The target is a WYL domain-containing protein from Acidithiobacillus ferriphilus.

Target sequence: RTNLRFAVQGSPITLRVQAKLQIAHLLEERPIGAHQAIEARGRTWVTFRADVEDSEALRWWILSFGTGLKVLGPADLVKSLRETTAAMAKYYARRARETQPNMPAPKADIS

Starting nanobody, numbered sequentially along the chain: QVQLQESGGGLVQAGGSLRLSCAASGSVSDIVVWTWYRQAPGKQREWVATMLDEEDISYASSVEGRFTLSRDNAKNTVYLQMNSLKPEDTAVYYCNLIQGSGNYWGQGTQVTVSS

Computed backbone of the complex, before any changes:
Amino acid sequence: RTNLRFAVQGSPITLRVQAKLQIAHLLEERPIGAHQAIEARGRTWVTFRADVEDSEALRWWILSFGTGLKVLGPADLVKSLRETTAAMAKYYARRARETQPNMPAPKADIS
Amino acid sequence: QVQLQESGGGLVQAGGSLRLSCAASGSVSDIVVWTWYRQAPGKQREWVATMLDEEDISYASSVEGRFTLSRDNAKNTVYLQMNSLKPEDTAVYYCNLIQGSGNYWGQGTQVTVSS
Repeated sequence: RTNLRFAVQGSPITLRVQAKLQIAHLLEERPIGAHQAIEARGRTWVTFRADVEDSEALRWWILSFGTGLKVLGPADLVKSLRETTAAMAKYYARRARETQPNMPAPKADIS
Repeated sequence: QVQLQESGGGLVQAGGSLRLSCAASGSVSDIVVWTWYRQAPGKQREWVATMLDEEDISYASSVEGRFTLSRDNAKNTVYLQMNSLKPEDTAVYYCNLIQGSGNYWGQGTQVTVSS
């Protein structure tokens, strides 16, 4: 078992993730953390739970899988990833030229 | 905490249709996995369908083409539309929801398909 190691005090959390099959096979061979278990198995995804320390290394590890690993919780971790991925998406988004809106005539004042 | 309540089961003739509902209450996440399982008497529980999101739904081969899974996020409810029912579809159907806080199960709803 290989875990990321840090000289940082992290809070223990129960991590729940969905992994694409290719990644799920990797996670069965190299567990995410303690008490890893499969909680659901679909045709193209496997859902895991594991006990891990909440850390920056965990976030980097999660992001390294791109769209192949979806974090279900904890909620604070999901919020953090949502913010990070939204910011990353702006780096690569093609700026769509806004269609110039039809400018409505100014409304008459009621007096 | 999340509670699941299934409904819509019953007795139906072969070839008929039923729609099962599973409503979640409590602290329901916007990121969840919905799964239906079924268990016939004397058999192991069988996976039926999983919704990872609206664009990624998978079905067991025994039900594909006949069953359709959908959801209403405003009601925290998932539906299993079951068409062309066969006697072999007779089972207790269980709803399952997995989110960051836990893995939750309903009590099950009986579906009986008669010839």

All structures and effects on binding described here come from computation, not from experiment.

## Candidate 1: Asp56

The variant with leucine in place of Asp56, in CDR2, is predicted to be a far weaker binder than the starting sequence. Aspartate hydrogen-bonds to the target's Trp45, which a leucine side chain cannot do. The variant has no reliable pose, so blaming that lost bond is an inference.

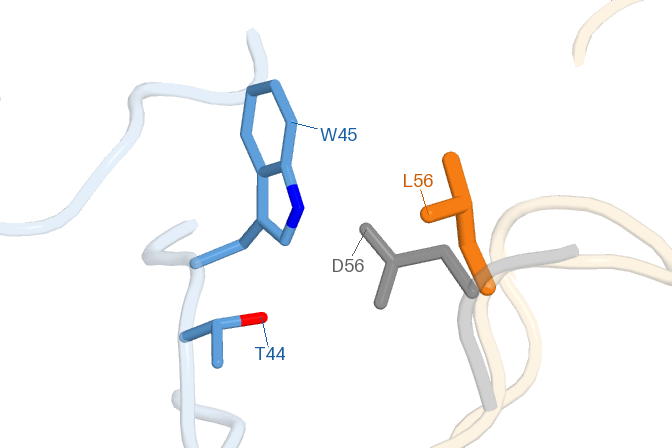
Leucine (orange) in place of Asp56 (gray), overlaid on the earlier pose, near target Thr44 and Trp45 (blue). In every panel, a dashed line is a polar contact in that particular model; a bond that most other predictions lack is treated as absent in the text.

## Candidate 2: Leu52 and Gly100

With methionine in place of Leu52 (CDR2) and phenylalanine in place of Gly100 (CDR3), we'd expect weaker binding than the parent sequence's. Leu52 rests against target Gln18 and Trp45 and bonds through its backbone to Lys70. Gly100 makes backbone hydrogen bonds with target Arg16 and Leu72. No dependable pose emerges, and either mutation could be responsible.

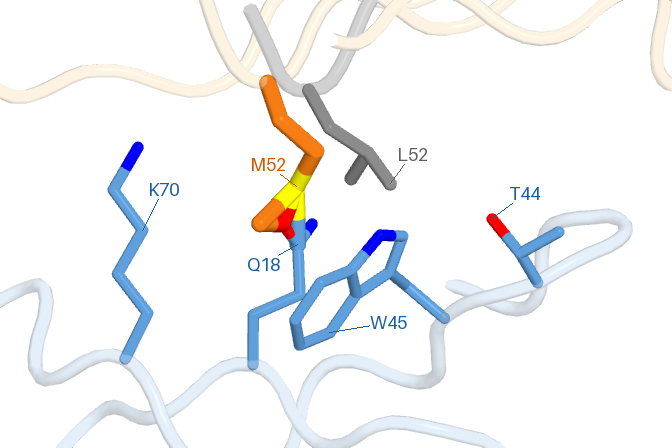
Methionine in place of Leu52, with target Gln18, Trp45 and Lys70.

## Candidate 3: Gly102

Tyrosine in place of Gly102, in CDR3, likely makes a much poorer binder. The glycine only grazes target Arg16, and the variant's placement is uncertain. Contacts don't explain the drop, though the loop may need glycine's flexibility.

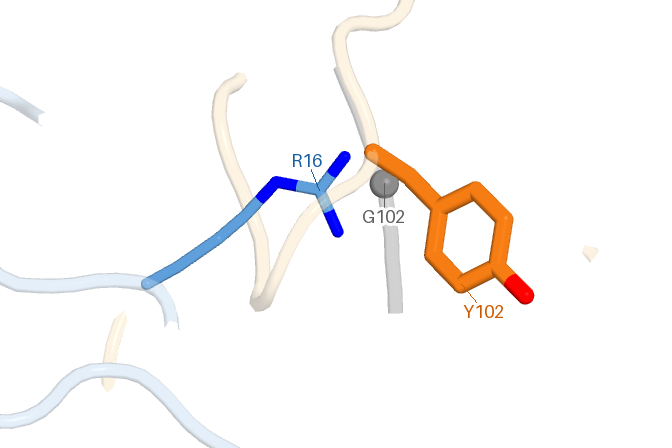
Tyrosine in place of Gly102, overlaid on the earlier pose, near target Arg16.

## Candidate 4: Gln99

With arginine in place of Gln99, also in CDR3, the modelled interaction is strongly disfavoured. Glutamine has only marginal contact with target Arg16 and Leu72. A positive charge near Arg16 could be repelled, but there is no trustworthy pose to check this against.

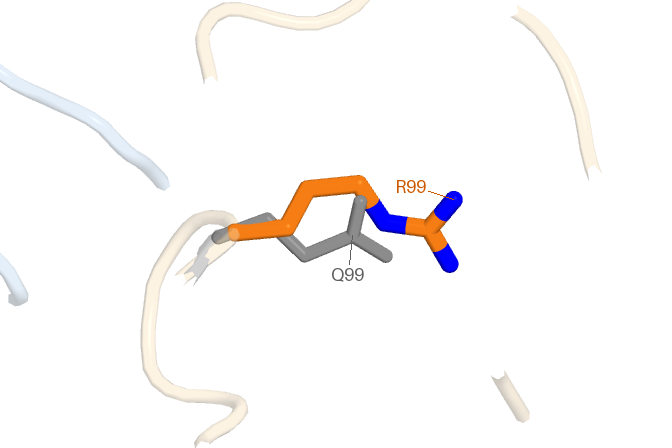
Arginine in place of Gln99, overlaid on the earlier pose, with no target residue close enough to show.

## Candidate 5: Ile98 and Gly100

The variant with threonine in place of Ile98 and alanine in place of Gly100 is predicted to bind far more weakly. Ile98, in CDR3, lies against target Glu39, and the variant cannot be placed reliably. Threonine offers less hydrophobic surface, while alanine may restrict the backbone that bonds to the target.

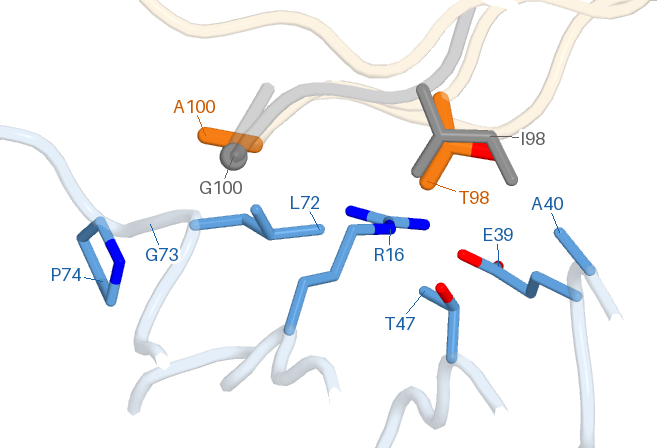
Threonine in place of Ile98 and alanine in place of Gly100, with target Arg16, Glu39 and Leu72.

## Candidate 6: Gly100 and Asn103

For tyrosine in place of Gly100 with aspartate in place of Asn103, we'd expect much weaker binding. Asn103, in CDR3, skims target Arg16 and Glu39. With the pose again unresolved, repulsion from Glu39 and disruption of Gly100's backbone bonds are both plausible.

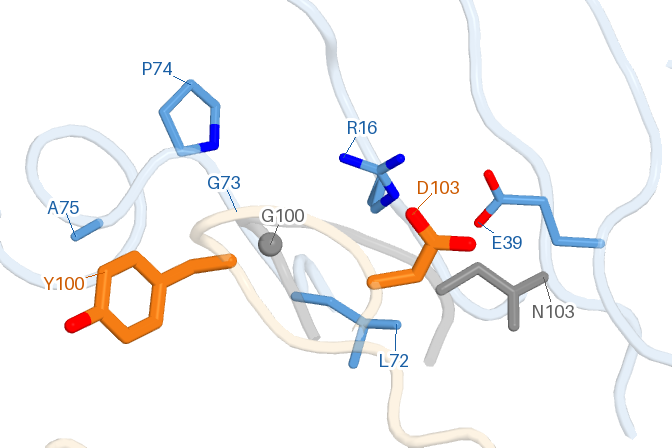
Tyrosine in place of Gly100 and aspartate in place of Asn103, with target Arg16, Glu39 and Leu72.

## Candidate 7: Ser58

Aspartate in place of Ser58, in CDR2, likely makes a better binder. Serine simply leans on target Arg43. Aspartate forms a salt bridge with it, contacts both Arg43 and Thr44, and hydrogen-bonds to their backbones and to Thr44's side chain. A carboxylate appears to suit this positively charged loop, and the candidate becomes the parent sequence.

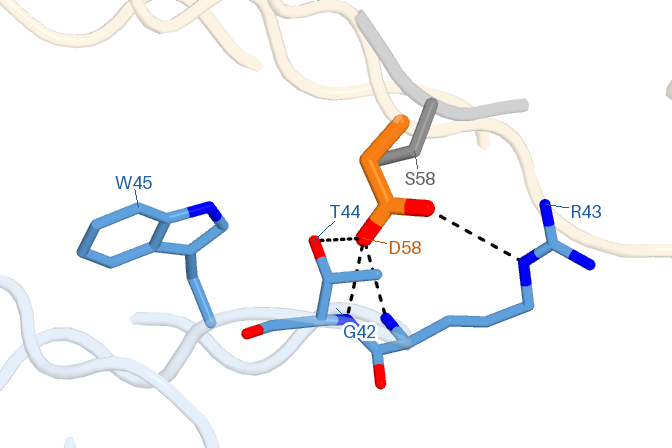
Aspartate in place of Ser58, with target Arg43 and Thr44.

## Candidate 8: Ile98

With leucine in place of Ile98, the predicted interaction is disfavoured. Isoleucine sits against target Glu39 and Thr47, whereas leucine contacts Arg16 instead. Binder Ser101 and Gly102 gain backbone bonds to Arg16, but Asp58 loses its salt bridge to Arg43. Moving a methyl branch seems enough to shift the interface, so isoleucine stays.

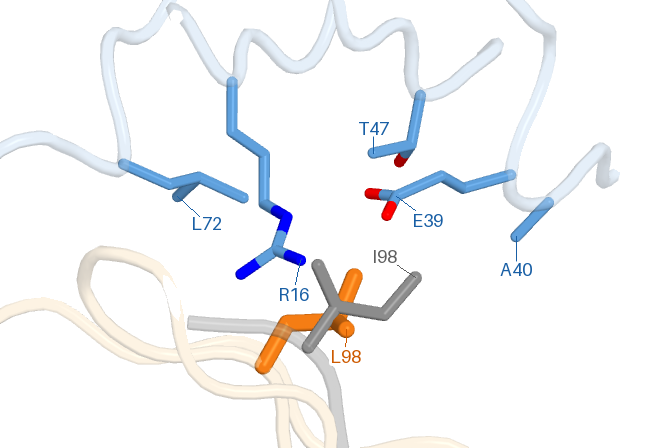
Leucine in place of Ile98, with target Arg16, Glu39 and Thr47.

## Candidate 9: Ile31 and Asp58

The variant with leucine in place of Ile31 (CDR1) and glutamate in place of Asp58 is a stronger predicted binder than the parent sequence. Residue 31 moves from target Leu72 to the helix residue Val78, another hydrophobic partner. Glutamate keeps the hydrogen bonds to Arg43 and Thr44 but lacks the salt bridge in this model, and binder Leu52 slips off target Gln18. The contacts don't clearly explain the gain, and both mutations carry forward.

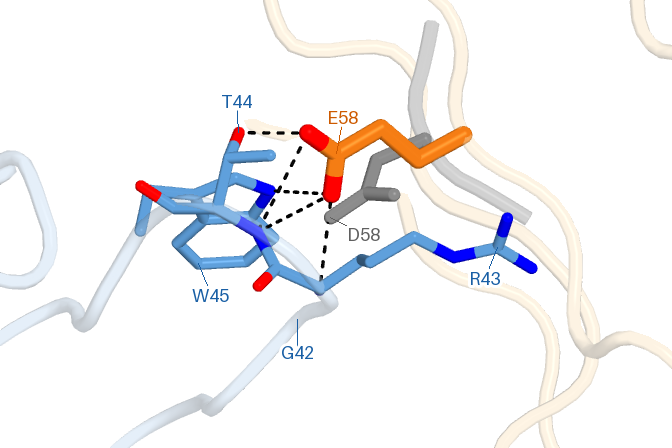
Glutamate in place of Asp58, with target Arg43 and Thr44.

## Candidate 10: Thr35 and Leu52

For glutamine in place of Thr35 (CDR1) with phenylalanine in place of Leu52, we'd expect stronger binding. Threonine has no consistent target contact, while the longer glutamine hydrogen-bonds to the backbone of target Glu39 and meets Ala40. Leu52 rests on target Trp45 alone, but phenylalanine also covers Gln18, Ala40, Gly42 and Thr47.

Elsewhere, binder Asp56 regains its bond to Trp45, and Asn103 gains one to Glu39. Binder Val33 leaves Leu72, binder Trp47 leaves Gly42, and Glu58 loses its bond to Thr44's side chain. Fuller coverage of the target's strands probably outweighs these losses, though neither mutation can be credited alone. Both enter the parent sequence.

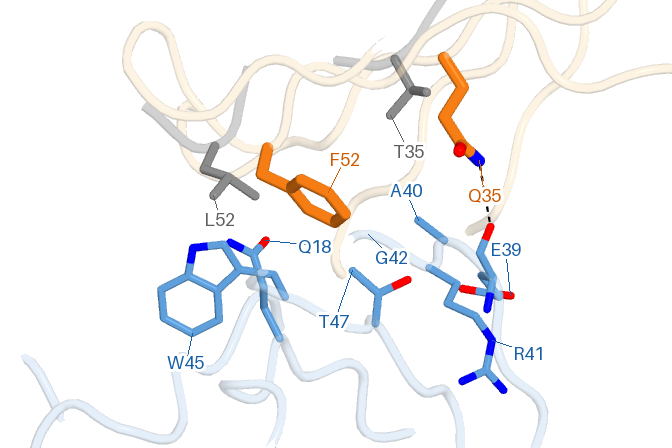
Phenylalanine in place of Leu52 and glutamine in place of Thr35, with target Gln18, Glu39, Ala40 and Trp45.

## Candidate 11: Ile98 and Gly100

Leucine in place of Ile98 with tyrosine in place of Gly100 likely makes a poorer binder. Leucine keeps the contact with target Glu39. Tyrosine trades glycine's backbone bond to Arg16 for packing against target Pro74 and Ala75, and binder Leu31 loses a contact with target Leu72. Leucine at 98 was already unfavourable alone, so the tyrosine's share is unclear.

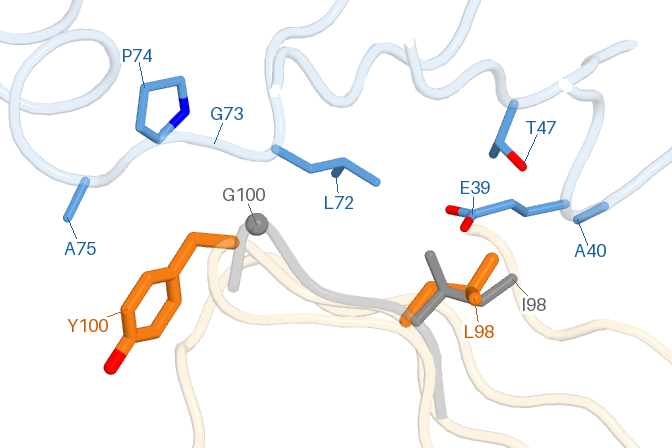
Tyrosine in place of Gly100 and leucine in place of Ile98, with target Glu39, Pro74 and Ala75.

## Candidate 12: Val33 and Gly100

With phenylalanine in place of Val33 (CDR1) and lysine in place of Gly100, the computed interaction is strongly disfavoured. Valine lightly brushes target Gln18, Ala40, Thr47 and Leu72, where a ring might not fit. Lysine would bring positive charge to a position that bonds with Arg16. No reliable pose is available to test either idea.

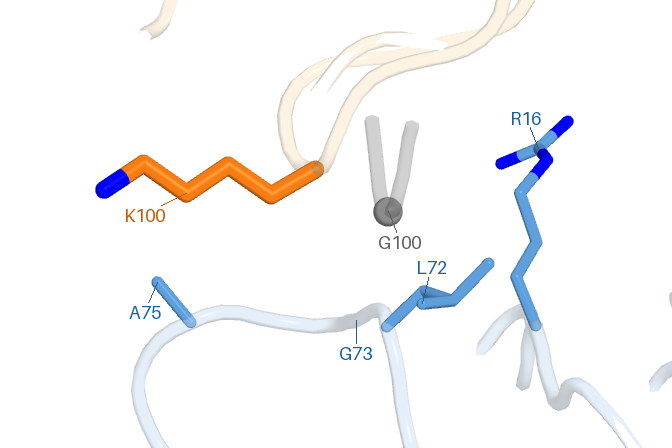
Lysine in place of Gly100, with target Arg16 and Leu72.

## Candidate 13: Ile98 and Asn103

The variant with glutamate in place of Ile98 and lysine in place of Asn103 is predicted to be a far weaker binder. Both original residues touch target Glu39, and Asn103 hydrogen-bonds to it. The variant finds no convincing pose. Glutamate may repel Glu39, and any attraction from lysine does not appear to compensate.

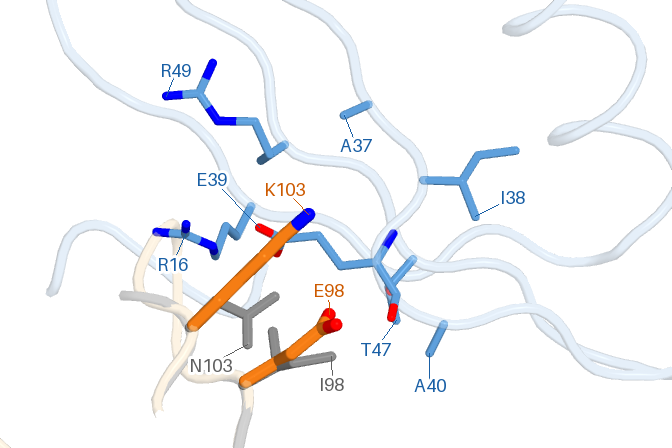
Glutamate in place of Ile98 and lysine in place of Asn103, overlaid on the earlier pose, near target Arg16 and Glu39.

## Candidate 14: Gln35 and Asp56

For valine in place of Gln35 with tryptophan in place of Asp56, we'd expect much weaker binding. Valine loses the bond to target Glu39's backbone and scarcely reaches Ala40, which binder Phe52 also leaves. Tryptophan still lies against target Trp45, but without aspartate's hydrogen bond. Binder Tyr59 gains a backbone bond to target Arg43, apparently too little to offset the lost polar contacts.

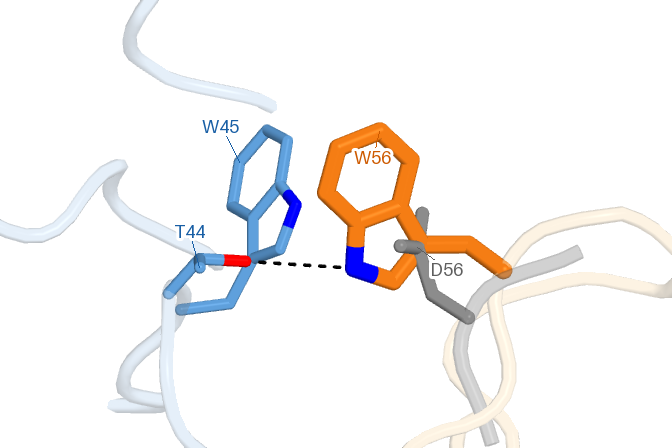
Tryptophan in place of Asp56, with target Thr44 and Trp45.

## Candidate 15: Leu31 and Asn103

Asparagine in place of Leu31 with threonine in place of Asn103 likely makes a far poorer binder. Leucine nestles against target Leu72 and Val78, which the polar asparagine only skims, and neighbouring binder Asp30 loses its salt bridge to target Arg82. Threonine gives up the hydrogen bond and close contact with Glu39. Either site could account for the drop.

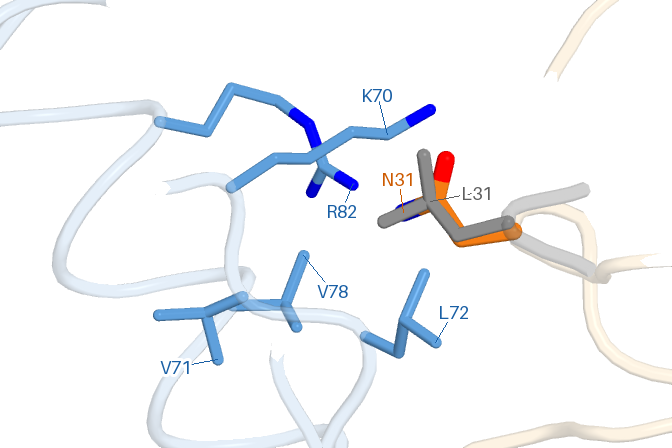
Asparagine in place of Leu31, with target Leu72, Val78 and Arg82.

## Candidate 16: Gly102

With proline in place of Gly102, the predicted interaction is strongly disfavoured. Both residues only graze target Arg16, so contacts offer no explanation. Taken with the tyrosine result, this suggests that CDR3 needs a backbone shape here that glycine adopts most easily.

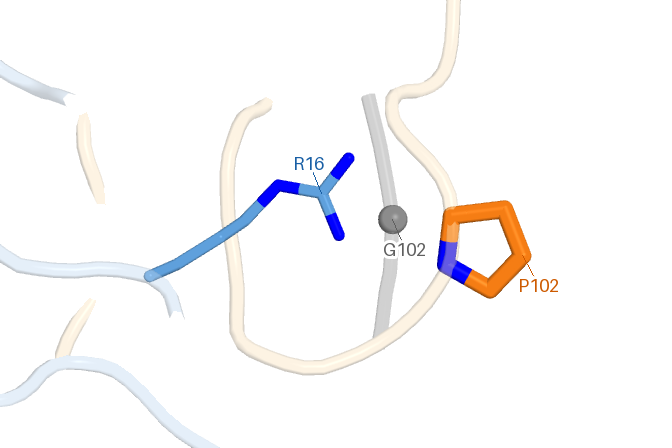
Proline in place of Gly102, with target Arg16.

## Candidate 17: Ser101

The variant with asparagine in place of Ser101, in CDR3, is predicted to bind about as well as the parent sequence. Each makes only glancing contact with target Arg16, so the position seems to tolerate this polar exchange. Serine is retained.

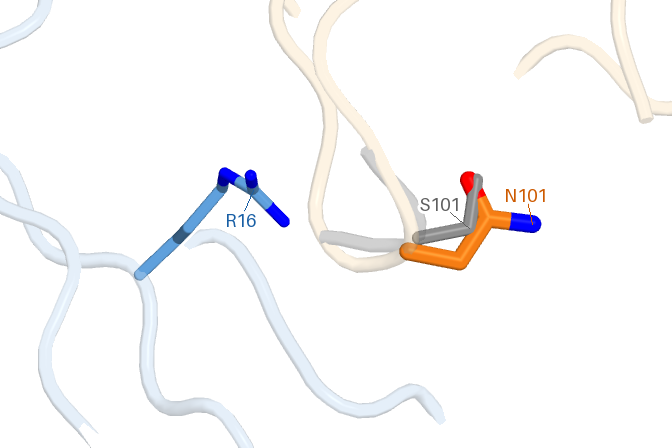
Asparagine in place of Ser101, with target Arg16.

## Candidate 18: Glu58 and Gly100

For aspartate in place of Glu58 with valine in place of Gly100, we'd expect far weaker binding. In the current parent sequence, Glu58 does form a salt bridge with target Arg43. Aspartate keeps it but loses the bond to Thr44's backbone, while binder Glu64 gains a salt bridge to Arg43. Valine exchanges the backbone bond to Arg16 for contact with target Gly73, Pro74 and Ala75. Since aspartate served well earlier, valine is the likelier cause, though it is not tested alone.

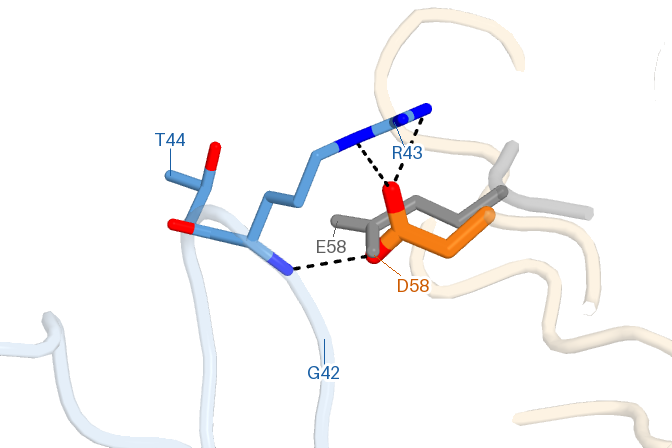
Aspartate in place of Glu58, with target Gly42, Arg43 and Thr44.

## What the predictions favour

The best design is candidate 10, which differs from the start at Leu31, Gln35, Phe52 and Glu58. It is predicted to bind far better, and its interface is modelled with confidence.

Final sequence: QVQLQESGGGLVQAGGSLRLSCAASGSVSDLVVWQWYRQAPGKQREWVATMFDEEDIEYASSVEGRFTLSRDNAKNTVYLQMNSLKPEDTAVYYCNLIQGSGNYWGQGTQVTVSS

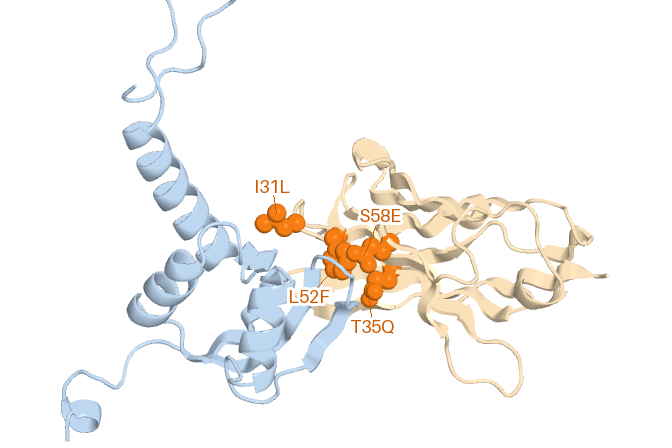
The final complex, with the target in pale blue, the binder in pale orange and the mutated side chains as orange spheres.

In CDR1, the predictions favour an aliphatic residue at 31 against target Leu72 and Val78, beside Asp30's salt bridge to Arg82. Position 35 appears to need a polar side chain long enough to reach the backbone of target Glu39.

In CDR2, they favour an aromatic ring at 52 across target Gln18, Trp45 and Thr47, and an aspartate at 56 that hydrogen-bonds to Trp45. The clearest single gain comes from an acid at 58 facing the target's Arg43 loop.

In CDR3, they favour keeping Ile98 and Asn103 against target Glu39, with glycines at 100 and 102 near Arg16. Every candidate that replaces Gly100 fares worse, although each carries a second mutation. The modelled results argue against side chains at those glycines, arginine at 99, leucine at 98, and trading the hydrogen bond at 56 for hydrophobic bulk.